Residue changes in a minibinder against a betaproteobacterial glutaredoxin family protein

The target is a glutaredoxin family protein from Betaproteobacteria, or possibly one domain of it: MTLTLLTRAYCHLCEEMRDALAPIAAAHGAAVVEVDVDADAALEARWGDLVPVLLLGDPACGVEVCHYVLDRGRAEAVLRADRLAGGAEIR

The starting design is a 93-residue minibinder: NPAEENLSPGERERREKLRKLLEIRIPKMREKILEKGYMSREEADEEIAWVKEKLLSPEFLNKVPRKRALKILKRHFKLVIRKYLQEKELRNQ

The site on the target combines the helical residues His12, Leu13 and Glu15 with loops bearing Arg8, Tyr10, Cys11, Asp49, Val51 and His67 to Val69. Helix 3 of the starting binder faces target His12 and Glu15, while helix 5 runs from target Tyr10 to target His67 and Tyr68. Binder Phe60, Val64 and Ile72 gather around target Tyr10.

Every structure here, and every gain, loss or lack of effect, is computed rather than measured. Each candidate is made from the best design so far, the incumbent, and compared with it. All changes are in the binder, and target residues are labelled as such.

The first candidate carries Arg68Trp, at a helix 5 residue that grazes target Ala9 and Tyr10. Predicted affinity falls, and the starting design stays. The tryptophan finds no lasting contact, although binder Arg75 gains a hydrogen bond to the backbone of target Ala9. A large ring at this edge of the site apparently has little to rest against.

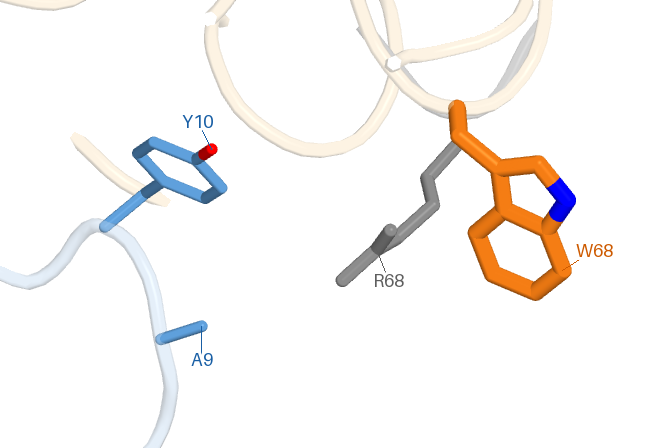
Arg68Trp beside target Ala9 and Tyr10, with the old side chain in gray, the new one in orange and target residues in blue. Each close-up shows one of several predicted models, with close polar atoms joined by dashes; a bond that most other predictions lack is treated as absent in the text.

Met29Arg, Arg75Gln and His76Asn come together. Met29 has no stable contact with the target, Arg75 lies against the similarly charged target Arg8, and His76 rests on target His12. Computed binding is about level, and the set is not kept. Gln75 only brushes target Arg8, while Asn76 hydrogen-bonds to the backbone of target Tyr10 and His12. The changes may each matter little, or they may offset one another.

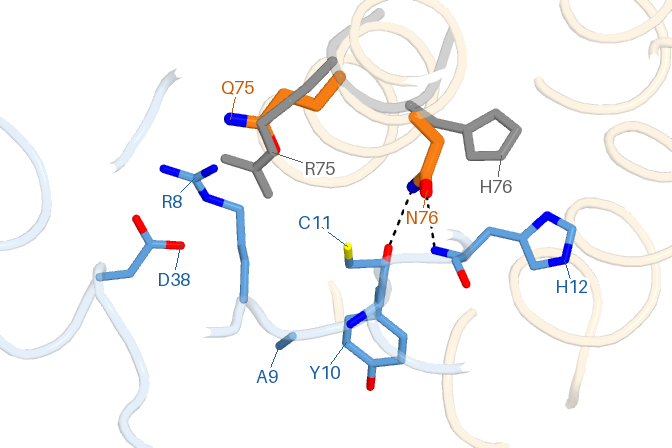
His76Asn and Arg75Gln, with target Arg8 to His12 and Asp38.

Leu79Glu puts a charge on helix 5 where leucine lightly touches target Leu13, Asp49, Val51 and Tyr68. The change is predicted to be tolerated, without displacing the incumbent. Glu79 forms a salt bridge with target Arg8, whose value may be cancelled by the cost of drawing a carboxylate out of water into partly nonpolar surroundings.

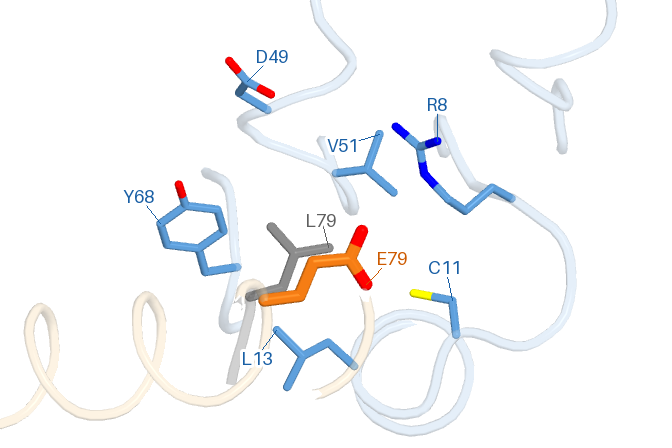
Leu79Glu among target Arg8, Leu13, Asp49, Val51 and Tyr68.

His76Asn is next made alone, replacing the helix 5 ring that rests on target His12. Predicted affinity rises, and this candidate becomes the incumbent. Asn76 again hydrogen-bonds to the backbone of target Tyr10 and His12, and binder Gln86 gains a bond to the backbone of target His67. The compact amide, both a donor and an acceptor, seems well matched to this stretch of main chain. By inference, Met29Arg, Arg75Gln or both masked its benefit earlier.

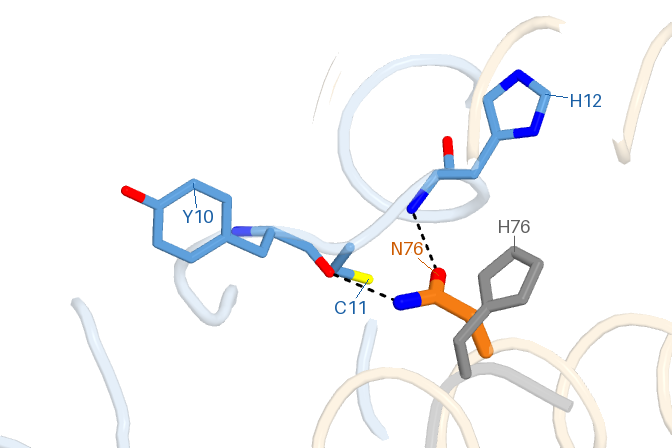
His76Asn beside target Tyr10, Cys11 and His12.

The next candidate combines Glu46Val, Glu47Ala and Arg82Pro. On helix 3, Glu46 skims target His12, and Glu47 hydrogen-bonds to it while lying near target Glu16. On helix 5, Arg82 hydrogen-bonds to the backbone of target Asp49 and to target Tyr68, against which it also packs. Computed binding goes down sharply. Val46 and Ala47 lose touch with the target, Pro82 retains only the packing, and the contacts of binder Val64 and Gln86 also erode. Proline probably disturbs helix 5, but its effect cannot be separated from the loss of the glutamates.

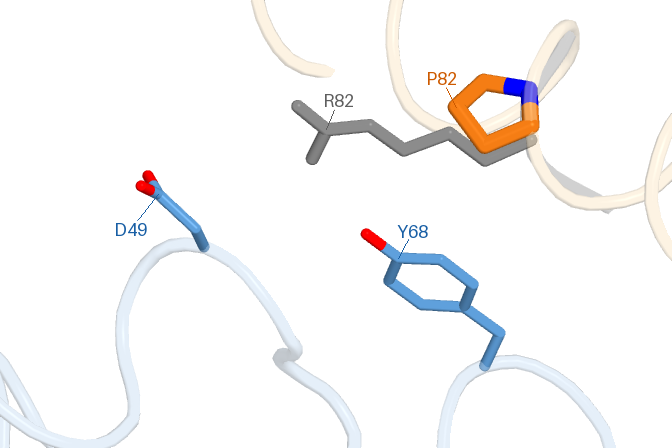
Arg82Pro with target Asp49 and Tyr68.

Trp50Leu, Gln86Phe and Glu87Tyr alter both ends of the site. Trp50, on helix 3, covers target Tyr10, Cys11, His12 and Glu15 and hydrogen-bonds to the last. Gln86 bonds to the backbone of target His67 and Val69 and leans on target Tyr68, while Glu87 just reaches target Val69. The candidate comes out far behind in the prediction. Leu50 packs only against target His12, Phe86 makes glancing contact, Tyr87 makes none that persists, and binder Asn76 loses its bond to target His12. Lost indole coverage and lost hydrogen bonds are both plausible causes.

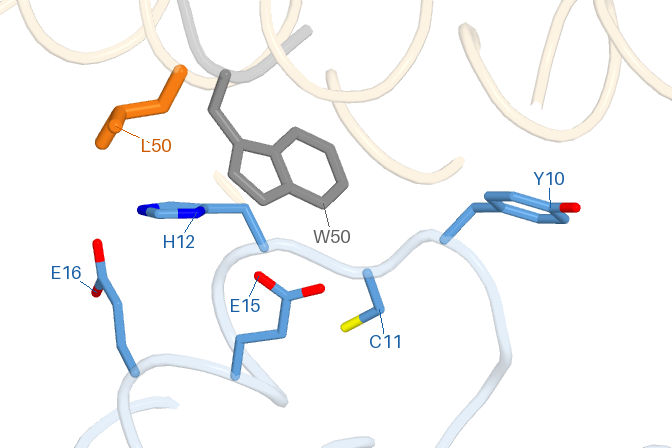
Trp50Leu with target Tyr10, Cys11, His12, Glu15 and Glu16.

Glu47Gln, Asn76Arg and Gln86Ser each replace a hydrogen-bonding residue: Glu47 engages target His12, Asn76 the backbone of target Tyr10 and His12, and Gln86 that of target His67 and Val69. The combination is predicted to be severely damaging. The binder cannot be placed reliably, so no new contacts can be read. Arginine may be too long for the space that asparagine fills, though any of the three could contribute.

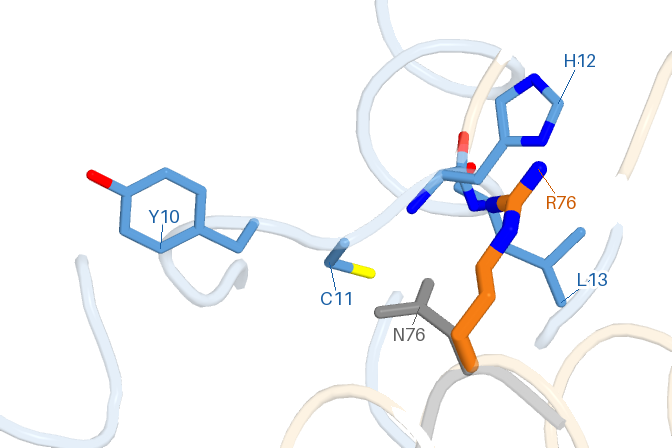
Asn76Arg laid onto the incumbent's pose, with target Tyr10 to Leu13.

Arg82Asn shortens the side chain that lies along target Tyr68 and hydrogen-bonds to it and to the backbone of target Asp49. This change is expected to hurt, and the incumbent stands. Asn82 preserves both interactions with target Tyr68 but no longer reaches target Asp49. In this background that loss may outweigh a new hydrogen bond between binder Gln86 and target His67.

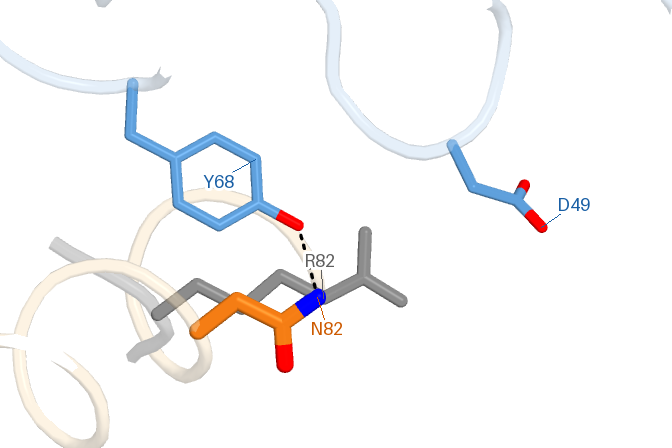
Arg82Asn with target Asp49 and Tyr68.

Arg82Asn returns at the same contact with target Asp49 and Tyr68, now with Arg25Ile on helix 2 and Tyr84Asn on helix 5, where neither original residue steadily meets the target. Computed binding goes up, and all three changes are carried forward. Ile25 and Asn84 stay off the interface, and Asn82 rests on target Tyr68. Binder Val80 now packs against target Leu13, and Lys83 gives up a salt bridge with target Glu16 while settling on target Tyr68. Gln86 bonds to the side chain of target His67 instead of its backbone. Since Arg82Asn alone is unfavorable, one or both companions presumably make the difference, perhaps by adjusting how helix 5 sits.

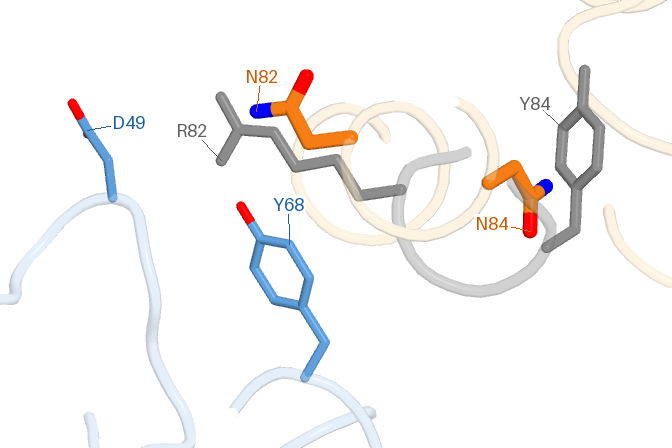
Arg82Asn and Tyr84Asn with target Asp49 and Tyr68.

Gln86Met removes the amide that hydrogen-bonds to target His67 and lies against target His67 and Tyr68. Predicted affinity is essentially unchanged, so glutamine stays. Methionine packs against both rings, and binder Leu79 gains contact with target Leu13. A flexible side chain of similar length appears able to serve here without the hydrogen bond.

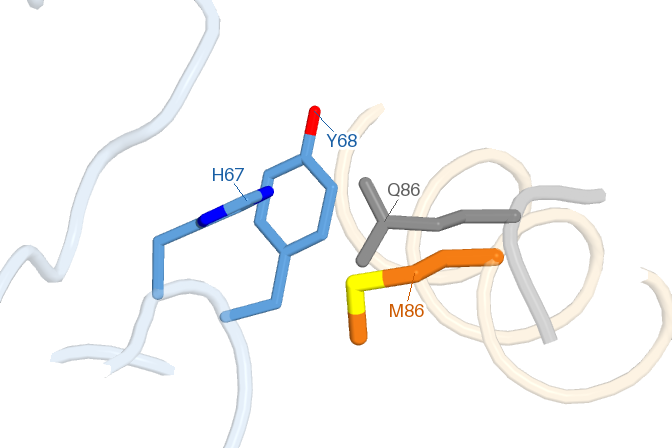
Gln86Met beside target His67 and Tyr68.

Gln86Met, facing the same two rings, is then joined by Arg41Lys and Val80Ala. Arg41 is off the interface, whereas Val80 sits against target Leu13. The candidate draws level in the prediction and is set aside. Met86 packs as before and Ala80 scarcely reaches target Leu13, which suggests that the valine contact is dispensable.

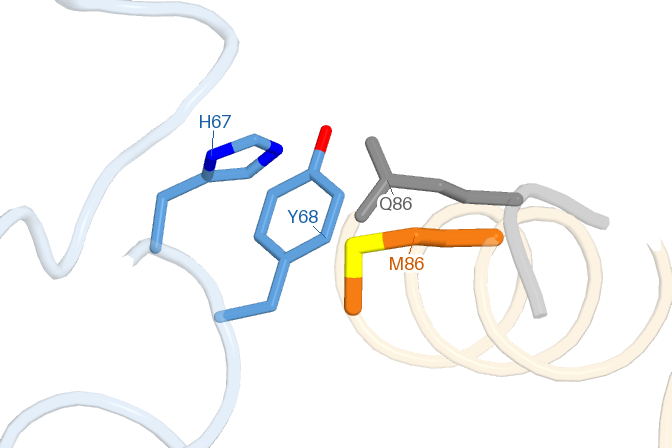
Gln86Met in the combined candidate, with target His67 and Tyr68.

Arg91Ala trims a residue late in helix 5 that has no regular partner on the target. Computed binding holds steady, and the change is not adopted. Alanine is equally uninvolved, as would be expected outside the interface.

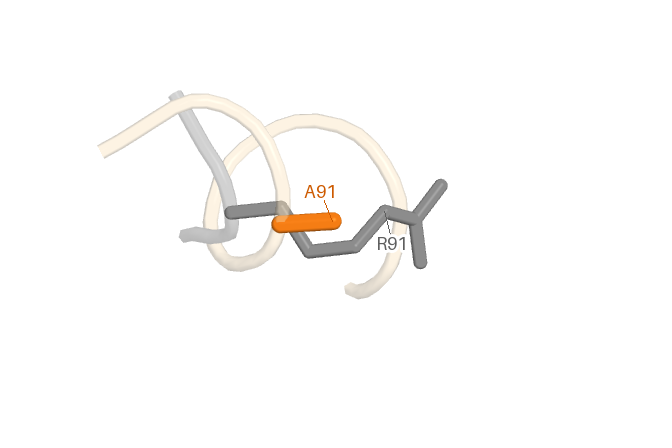
Arg91Ala, with no target residue near enough to draw.

Glu23Ala and Lys88Arg, both at positions without sustained target contact, accompany Gln86Met at target His67 and Tyr68. The set is expected neither to help nor to hurt, and the incumbent remains. Ala23 and Arg88 add no contacts, while Met86 again keeps the packing without the hydrogen bond.

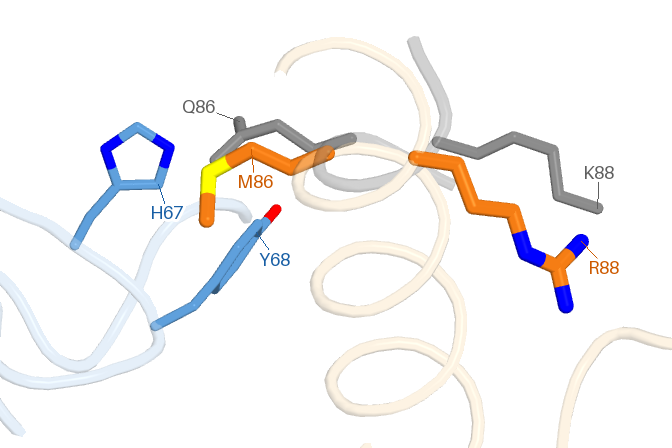
Gln86Met and Lys88Arg with target His67 and Tyr68.

Glu31Lys reverses a charge on helix 2, where the glutamate does not engage the target. The reversal is predicted to be tolerated but brings no gain and is dropped. Lysine finds no partner either, so charge here probably matters little.

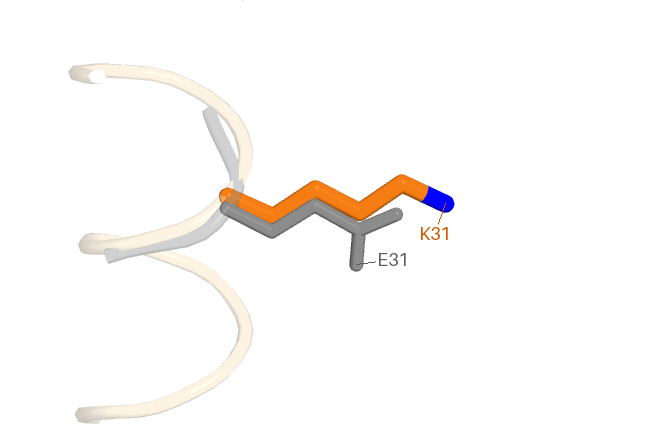
Glu31Lys, with no target residue within drawing range.

Trp50Asn puts a small amide in place of the indole that spans target Tyr10, Cys11, His12 and Glu15 and hydrogen-bonds to that glutamate. Predicted affinity falls steeply, and no dependable bound arrangement emerges. Because this change is isolated, it points directly to Trp50. Its broad ring and NH donor likely anchor the interface, a combination that neither asparagine nor the earlier leucine supplies.

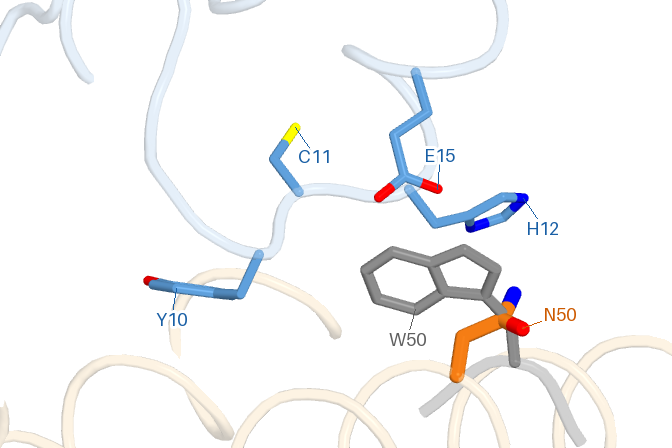
Trp50Asn with target Tyr10, Cys11, His12 and Glu15.

Asn76His, Leu79Val and Asn82Asp all lie on helix 5. In the incumbent, Asn76 bonds to the backbone of target Tyr10 and His12, Leu79 touches target Val51, and Asn82 touches target Tyr68. Computed binding is about the same, and none is retained. His76 rests on target His12, Val79 on target Leu13 and Tyr68, and Asp82 on target Tyr68, while binder Glu47 and Val80 lose packing. The valine's new contacts may compensate for the missing backbone bonds, or those bonds may matter less in this background.

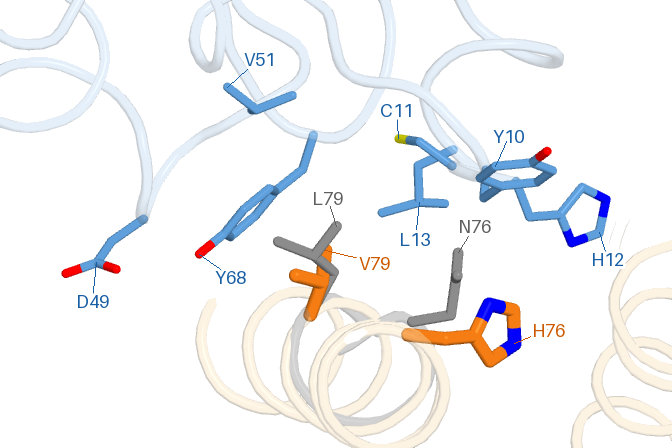
Leu79Val and Asn76His with target Tyr10 to Leu13, Asp49, Val51 and Tyr68.

Another candidate groups Arg68Lys, Asn82Arg and Gln86Met. Binder Arg68 now has no consistent contact, Asn82 rests on target Tyr68, and Gln86 meets target His67 and Tyr68. It comes out neither ahead nor behind in the prediction, leaving the incumbent in place. Arg82 reaches target Asp49 with a backbone hydrogen bond and a salt bridge, Met86 keeps its packing, and Lys68 stays free. Binder Leu79 takes over from Val80 against target Leu13. The worth of the link to target Asp49 thus seems to depend on the surrounding sequence.

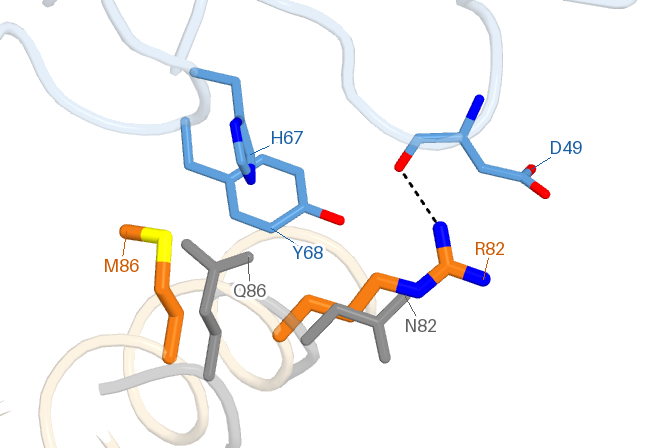
Gln86Met and Asn82Arg with target Asp49, His67 and Tyr68.

Arg68Val, Asn76Ser and Leu79Trp replace, respectively, an unengaged arginine, the amide bonded to the backbone of target Tyr10 and His12, and the leucine on target Val51. Computed binding goes down by a wide margin, and the modelled complex is too uncertain to assign contacts. Tryptophan may crowd the middle of the interface and serine may fall short of the target backbone, but neither effect is isolated.

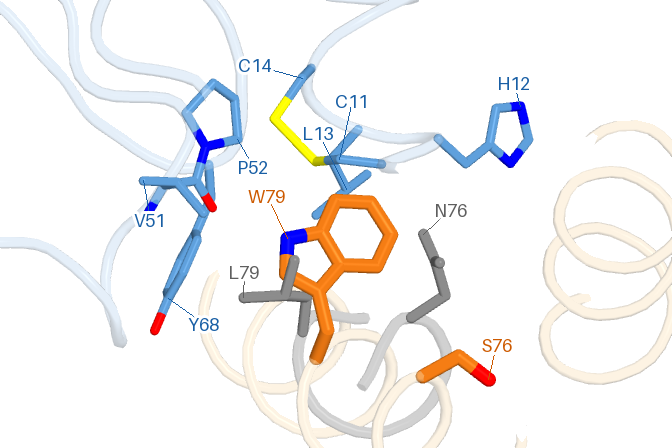
Leu79Trp and Asn76Ser laid onto the incumbent's pose, with target Cys11 to Cys14, Val51, Pro52 and Tyr68.

The best design overall carries Arg25Ile, His76Asn, Arg82Asn and Tyr84Asn. It comes out far ahead of the start in the prediction, and its interface is modelled with confidence.

Its sequence is: NPAEENLSPGERERREKLRKLLEIIIPKMREKILEKGYMSREEADEEIAWVKEKLLSPEFLNKVPRKRALKILKRNFKLVINKNLQEKELRNQ

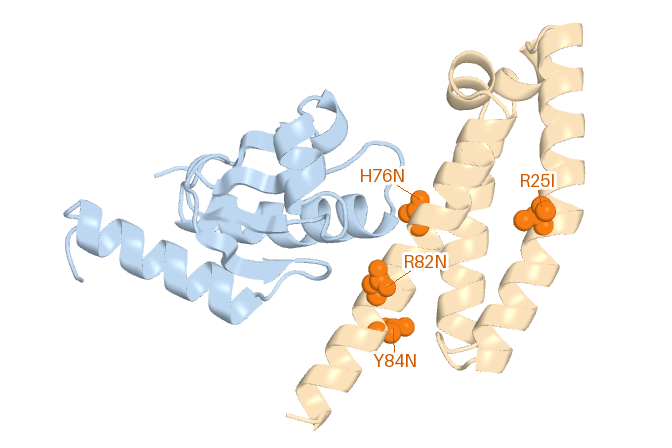
The whole final complex, with the target in pale blue, the binder in pale orange and side chains that differ from the start as orange spheres.

Against this target, the predictions favor tryptophan at binder position 50, covering target Tyr10 to His12 and bonding to target Glu15, and a small amide at 76 to pair with the target backbone. Histidine at 76 matches it only alongside other changes. The best design also keeps nonpolar Phe60, Val64 and Ile72 around target Tyr10, Lys54 opposite target Glu15, Glu47 on target His12, and Lys83 on target Tyr68 and Val69, although none of these is tested individually.

Along helix 5, the predictions favor a medium-sized side chain at 79 and a flexible glutamine or methionine at 86 against target His67 and Tyr68. Position 82 packs against target Tyr68 as arginine, asparagine or aspartate, but the shorter residues fare well only in designs that also carry Ile25 and Asn84. Most other changes away from the interface appear neutral, and an added salt bridge does not assure a computed gain. The predictions argue against shrinking Trp50 or placing tryptophan at binder position 68. Less certainly, because the changes came in groups, they also argue against proline at 82, arginine or serine at 76, tryptophan at 79, and phenylalanine or serine at 86.